Tuning an antibody against CbpM

CbpM is the chaperone modulatory protein of Escherichia coli, here from strain O1:K1 / APEC. The site in this design run combined nonpolar helix surfaces and exposed backbone with acidic residues on helix, loop and strand.

The target sequence: MANVTVTFTITEFCLHTGISEEELNEIVGLGVVEPSEIQETTWVFDDHAAIVVQRAVRLRHELALDWPGIAVALTLMDDIAHLKQENRLLRQRLSRFVAHP

The starting antibody Fv: VH: EVQLVQSGAEVKKPGESLKISCKGSGYIFSIYGVGWVRQMPGKGLEWMGMIDLLKSEIRYSPSFQGQVTISADKSITTAYLQWSSLKASDTAMYYCARMRPQNLIYWLDPWGQGTLVTVSS VL: DIVMTQTPLSSPVTLGQPASISCRSSQSLDGFLAGRLNSWLQQRPGQPPRLLIYKVSRRASGVPDRFSGSGAGTDFTLKISRVEAEDVGVYYCMQFLQGLATFGGGTKVEIK

The predicted pose of the binder on its target:
Amino acid sequence: MANVTVTFTITEFCLHTGISEEELNEIVGLGVVEPSEIQETTWVFDDHAAIVVQRAVRLRHELALDWPGIAVALTLMDDIAHLKQENRLLRQRLSRFVAHP
Amino acid sequence: EVQLVQSGAEVKKPGESLKISCKGSGYIFSIYGVGWVRQMPGKGLEWMGMIDLLKSEIRYSPSFQGQVTISADKSITTAYLQWSSLKASDTAMYYCARMRPQNLIYWLDPWGQGTLVTVSS
Amino acid sequence: DIVMTQTPLSSPVTLGQPASISCRSSQSLDGFLAGRLNSWLQQRPGQPPRLLIYKVSRRASGVPDRFSGSGAGTDFTLKISRVEAEDVGVYYCMQFLQGLATFGGGTKVEIK
Repeated sequence: MANVTVTFTITEFCLHTGISEEELNEIVGLGVVEPSEIQETTWVFDDHAAIVVQRAVRLRHELALDWPGIAVALTLMDDIAHLKQENRLLRQRLSRFVAHP
Repeated sequence: EVQLVQSGAEVKKPGESLKISCKGSGYIFSIYGVGWVRQMPGKGLEWMGMIDLLKSEIRYSPSFQGQVTISADKSITTAYLQWSSLKASDTAMYYCARMRPQNLIYWLDPWGQGTLVTVSS
Repeated sequence: DIVMTQTPLSSPVTLGQPASISCRSSQSLDGFLAGRLNSWLQQRPGQPPRLLIYKVSRRASGVPDRFSGSGAGTDFTLKISRVEAEDVGVYYCMQFLQGLATFGGGTKVEIK
């Protein structure tokens, strides 16, 4: 069964996420989001990209940061997630050596 | 498949001009950057500079400012590195690499196969 | 300017044994993006460089899990848990900041 993928043109994506085309250009250049298909002049975005950008828009509104600031925040949040995962795995490996009182 | 394919080896004499190319395929060329790296025979990697295709910005390493010209043609998804007057010391392998951002963090992936430039009198 | 210093220059290793390569950055990166700019490249004999590790510890696509990266601040390490014949080559650390890449001097891994 082929998966149904919702895709957005630039205009549809901007309308759906609430950003301007100028903002879209900026956040693509920062690597906040990437188009899902290989087309040089007509970018296409998928549902995952829409979710990422909608989260970023909410975060930007809450923090009152510019897009480079949001990119830094997203980098740090990603680092935190990876560190938490690593910590969980290390604790799991160590748990068999810990005696309960 | 994401690829960078470079133009073939060049044998030149000092004082000649040269333009080598790096063609990207399998990705959206115009939203990333292309960097150029020199590797002199038996030596390590040296950053020459880059072009950010989305912003149309070029940045040279201080050591290479004024020594080479970096350019691109988005319509054929190709970046270029050129010399107006080659020197024997320009003999080296030259690589291009795609500059890929994720939330302001960059790395170089993929790399082209390299273009050997030999400049001898 | 950032200087990346790699040690050792050469690492002859018996097949199946581990290898460890160190890289030190001259600039402390304990601030905002500290410890996240480091990448490792592999250059096999006669081949172009290939990305192995980015963001200090993340393996690039297709890189075997015997390669691991770690580090923080100014000190970074690439480890190969069990060296195979295909791992022969030169390994470079690098950082990319504000349009400039800085490479370490390289470490040659070879089979003894």

All structures and changes in binding described here were computed, not measured. Antibody residues carry a VH or VL label and are numbered sequentially along each chain; unlabelled residues belong to CbpM. Each candidate was built on the best design so far, called the parent.

The first candidate was VH P101I + VH L104Q, both in CDR-H3. The proline lay against L30 and G31, and the leucine against L30, P68 and A71. With the pair applied, predicted binding was reduced, so the starting design remained the parent. Both replacements kept those contacts, and the glutamine added a hydrogen bond to the P68 backbone. Burying a polar amide among nonpolar groups may have cost more than that bond returned, though neither substitution was tested alone.

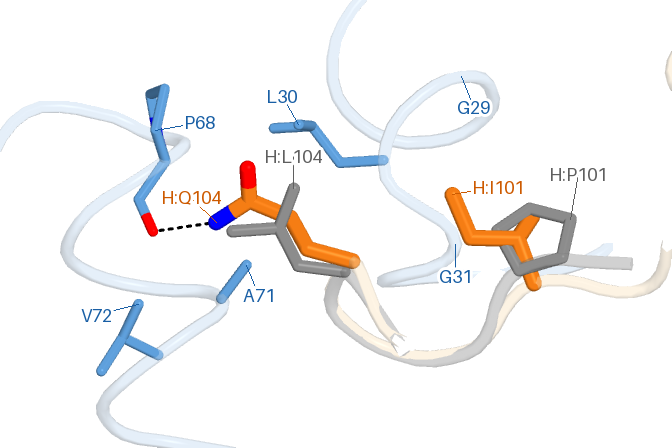
VH P101I and VH L104Q near L30, G31, P68 and A71, with old side chains gray, new ones orange and target residues blue. In every panel, a dashed line is a polar contact in that particular model; a bond that most other predictions lack is treated as absent in the text.

Next came VH L54F + VH M99L + VH P101I. The leucine, in CDR-H2, touched V28 and W43, the methionine had no lasting target contact, and the proline met L30 and G31. This variant was predicted to bind more strongly and became the parent. The phenylalanine reached N25 and G29 as well as V28 and W43, while contacts at the other two positions were unchanged. Broader coverage by the ring is a plausible explanation, but the gain belongs to the trio.

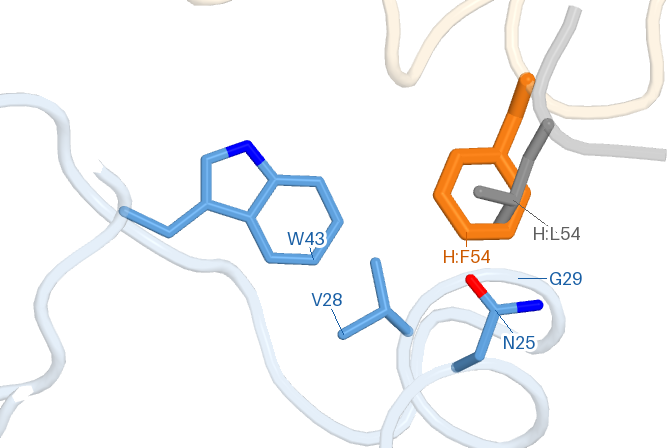
VH L54F beside N25, V28, G29 and W43.

VH I28V + VL N38V changed a CDR-H1 isoleucine lying along P35, S36 and E37, and a CDR-L1 asparagine with no regular target partner. For this binder, modelled association was favored over the parent, and both substitutions were carried forward. VH V28 kept S36 and E37, while VL V38 stayed off the target. Elsewhere, VL K55 gained a salt bridge to D79 and VL F32 replaced VL L33 against T75, so the benefit may have been indirect.

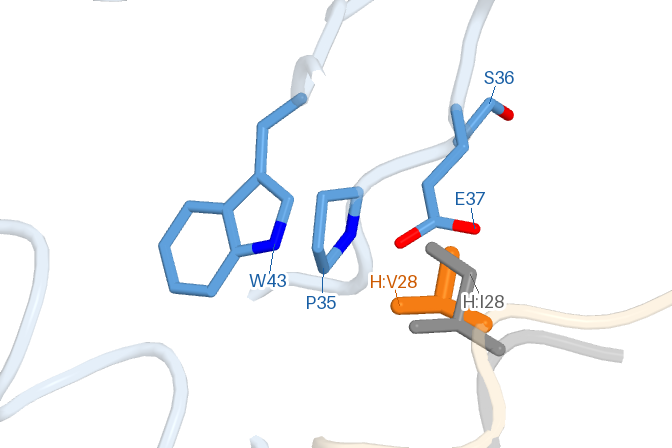
VH I28V beside P35, S36, E37 and W43.

VH Y32S + VH I101W + VL K55N replaced a CDR-H1 tyrosine hydrogen-bonded to E34, the isoleucine against L30 and G31, and a CDR-L2 lysine paired with D78 and D79. The prediction was essentially unaltered binding, and the parent stayed. The serine lost E34, the asparagine only grazed D79, and the tryptophan traded the isoleucine's contacts for a hydrogen bond to the G29 backbone. Either gains offset losses, or the lost polar contacts were worth less than they appeared.

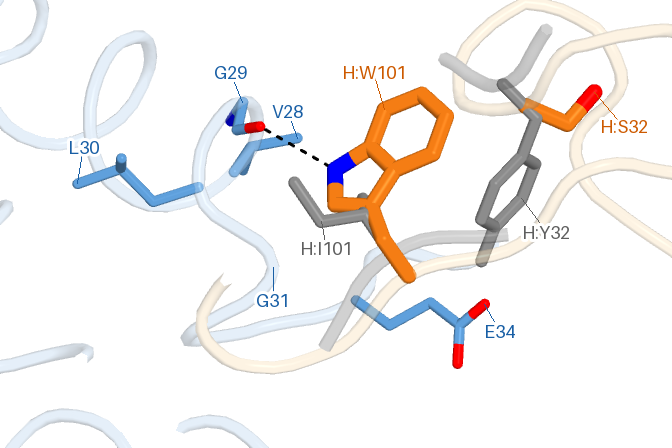
VH I101W and VH Y32S near G29, L30, G31 and E34.

VH Y32H + VH Y106Q changed the same E34-binding tyrosine and a CDR-H3 tyrosine that did not engage the target. The computed affinity roughly equalled that of the parent, which was retained. Histidine kept the hydrogen bond to E34 with less packing, suggesting that a smaller polar ring could do much the same job.

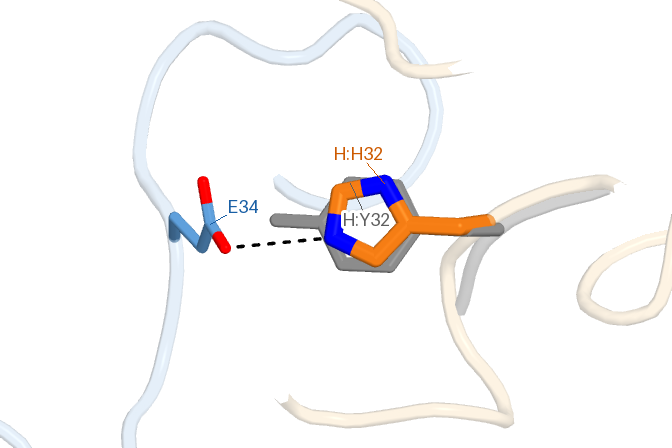
VH Y32H beside E34.

VH Y32H + VL F96N again replaced the partner of E34, this time with a second change at a CDR-L3 phenylalanine outside the interface. When these were introduced, the modelled complex was about as tight as before, and neither was kept. Here the histidine only brushed E34, while VH F29 and VH S30 gained hydrogen bonds to E40. The bond from VH position 32 to E34 again looked dispensable.

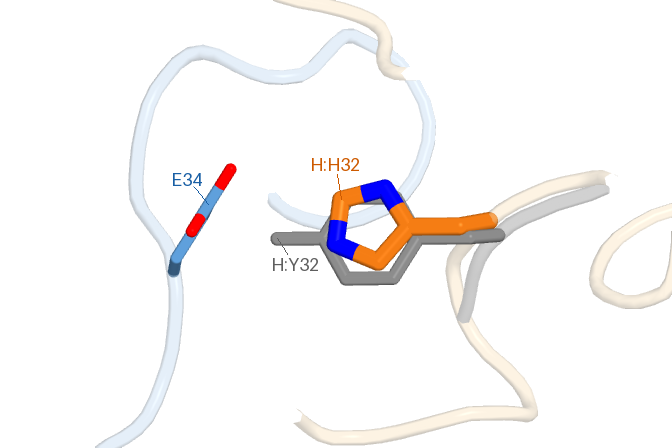
VH Y32H shown with target residue E34.

In VH Y106Q + VL V56L, neither the tyrosine nor the CDR-L2 valine had a persistent target contact. With both applied, predicted binding fell, and the pair was dropped. The new residues also stayed off the target, although CDR-H1 contacts shifted from S36 and E37 toward I38 and E40. The contacts offer no clear explanation. Since VH Y106Q had been tolerated in another pairing, VL V56L was the likelier cause.

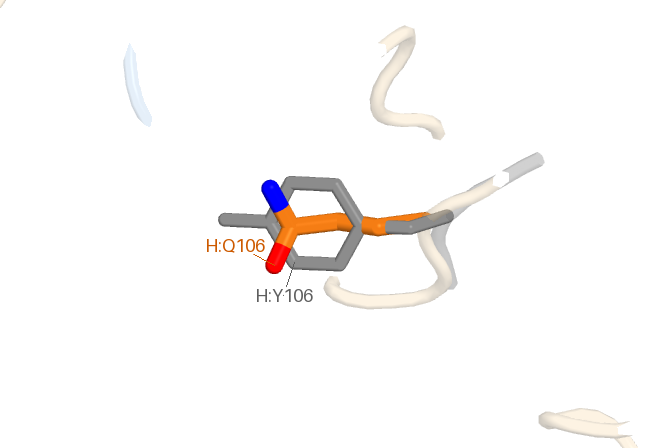
VH Y106Q, with no target residue close enough to draw.

VH F54T + VH L104V replaced the ring spanning N25, V28, G29 and W43 and the leucine nestled against L30, P68 and A71. The variant was predicted to bind far less strongly than the parent and was discarded. Threonine scarcely reached G29, and valine kept the backbone hydrogen bond to L30 but lost the side-chain packing. Shrinking both residues probably uncovered two important nonpolar patches, though their shares of the loss cannot be separated.

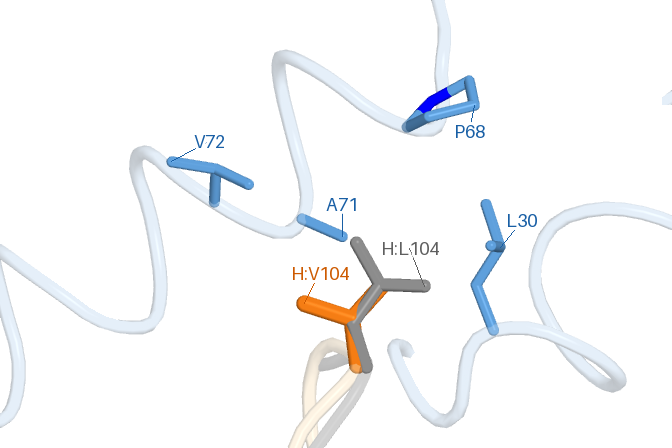
VH L104V beside L30, P68, A71 and V72.

The single substitution VL F32I changed a CDR-L1 phenylalanine resting on V72, T75 and L76. For the binder carrying it, computed association was slightly favored, making it the new parent. The isoleucine made only glancing contact with V72 and L76. The contacts do not explain the small gain, but they suggest this helix surface did not need an aromatic ring.

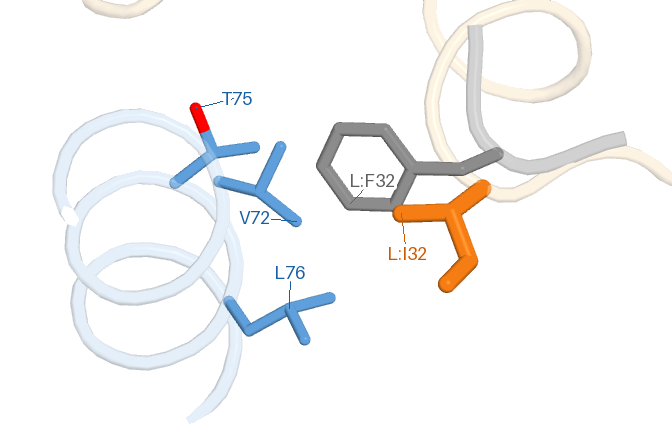
VL F32I beside V72, T75 and L76.

VH I101K + VH N103T + VH L104F reworked CDR-H3. The isoleucine touched L30 and G31, and the asparagine formed backbone hydrogen bonds with L30, G31 and T75 while lying against A71 and L74. The leucine met L30, P68 and A71. The prediction was greatly impaired binding, so the parent stood.

Lysine hydrogen-bonded to the G29 backbone and threonine made new contacts along the helix. However, the backbone bonds from VH position 103 to G31 and from VH position 104 to L30 disappeared, and phenylalanine touched V72 in place of A71. A bulky ring and a branched threonine may have displaced the loop, and a charge beside L30 may have added to the cost.

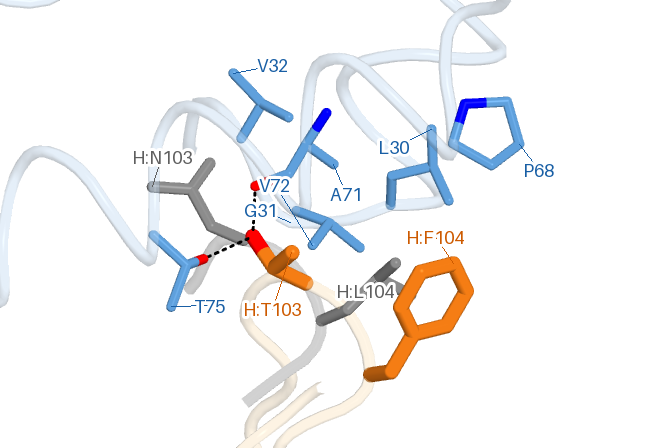
VH N103T and VH L104F near L30, G31, P68, A71, V72 and T75.

VH Y32H + VL I32F changed the tyrosine at E34 and the isoleucine skimming V72 and L76. The expected affinity about matched that of the parent, which was kept. Histidine held the E34 hydrogen bond, and the restored phenylalanine regained V72, T75 and L76. That extra contact brought no evident benefit, consistent with only a small difference between the two residues at VL position 32.

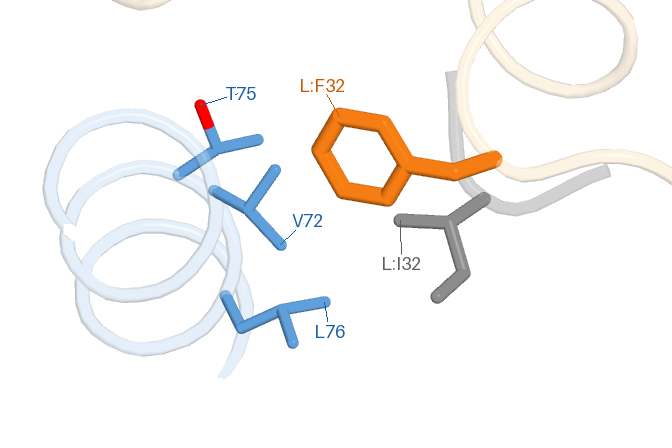
VL I32F beside V72, T75 and L76.

VL I32F + VL V56L replaced that lightly engaged isoleucine and the noncontacting CDR-L2 valine. When they were introduced, the modelled complex was weaker, and both were set aside. The phenylalanine settled against L76 alone, the leucine found no target partner, and VL K55 lost its salt bridge to D79. Both candidates containing VL V56L had fared worse, perhaps because leucine disturbed nearby loops, though undoing VL F32I could also have contributed here.

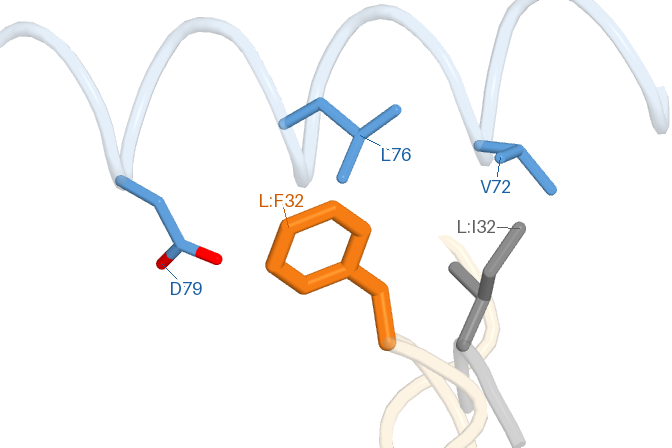
VL I32F beside V72, L76 and D79.

VH I31V + VH Y32H altered neighbors in CDR-H1, an isoleucine against V28, P35 and W43 and the tyrosine bonded to E34. Predicted association was on par with the parent, which remained in place. Valine reached the same target residues and histidine preserved the hydrogen bond, which probably explains why so little changed.

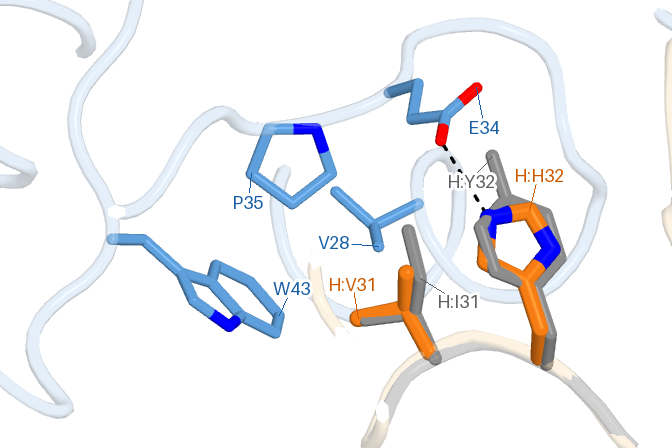
VH I31V and VH Y32H near V28, E34, P35 and W43.

VH I31V alone trimmed the isoleucine facing V28, P35 and W43. Computed binding was effectively unaltered, and the substitution was not adopted. Valine again kept those contacts, suggesting that the extra carbon of isoleucine added little on this patch.

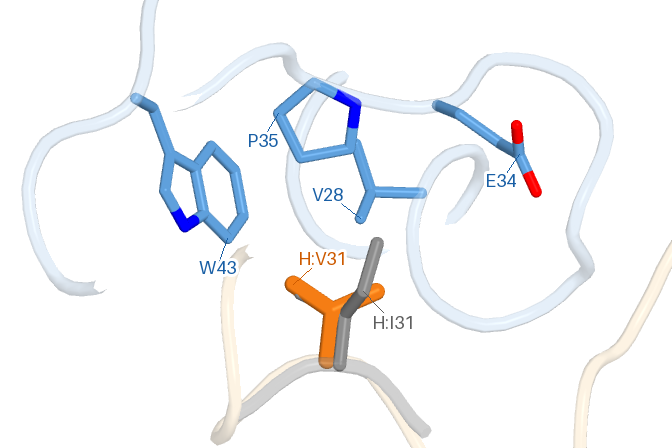
VH I31V beside V28, E34, P35 and W43.

The best design was therefore the one carrying VH I28V + VH L54F + VH M99L + VH P101I + VL F32I + VL N38V. It was predicted to bind far better than the starting antibody, with a confidently modelled interface.

Its sequence: VH: EVQLVQSGAEVKKPGESLKISCKGSGYVFSIYGVGWVRQMPGKGLEWMGMIDLFKSEIRYSPSFQGQVTISADKSITTAYLQWSSLKASDTAMYYCARLRIQNLIYWLDPWGQGTLVTVSS VL: DIVMTQTPLSSPVTLGQPASISCRSSQSLDGILAGRLVSWLQQRPGQPPRLLIYKVSRRASGVPDRFSGSGAGTDFTLKISRVEAEDVGVYYCMQFLQGLATFGGGTKVEIK

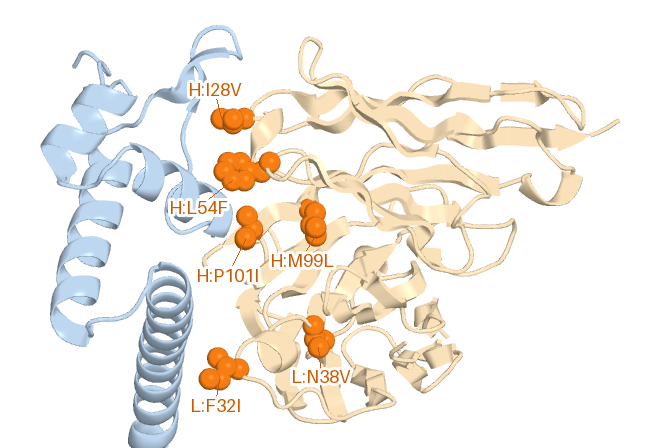
The final complex, with CbpM pale blue, the antibody pale orange and side chains that differ from the start as orange spheres.

For this site, the predictions favor well-fitted nonpolar side chains around a CDR-H3 that pairs with the target backbone. VH N103 and VH L104 supplied that pairing at L30 and G31, with the leucine also fitting against P68 and A71. VH F54 spread an aromatic ring over N25, V28, G29 and W43, and either isoleucine or valine served at VH position 31. Isoleucine had a slight edge over phenylalanine at VL position 32.

Basic side chains met the acidic parts of the site, VH R100 at E34 and VL R36, VL K55 and VL R58 around D78 and D79. The arginines were never varied, while the lysine was replaced without net loss in one combination. VH position 32 likewise tolerated histidine or serine alongside other changes.

The predictions argue against shrinking VH F54 and VH L104 together, against CDR-H3 changes that break the backbone pairing, and probably against VL V56L. Leucine remains the safest choice at VH position 104: every candidate with a polar, smaller or bulkier residue there fared worse, although each carried other substitutions too.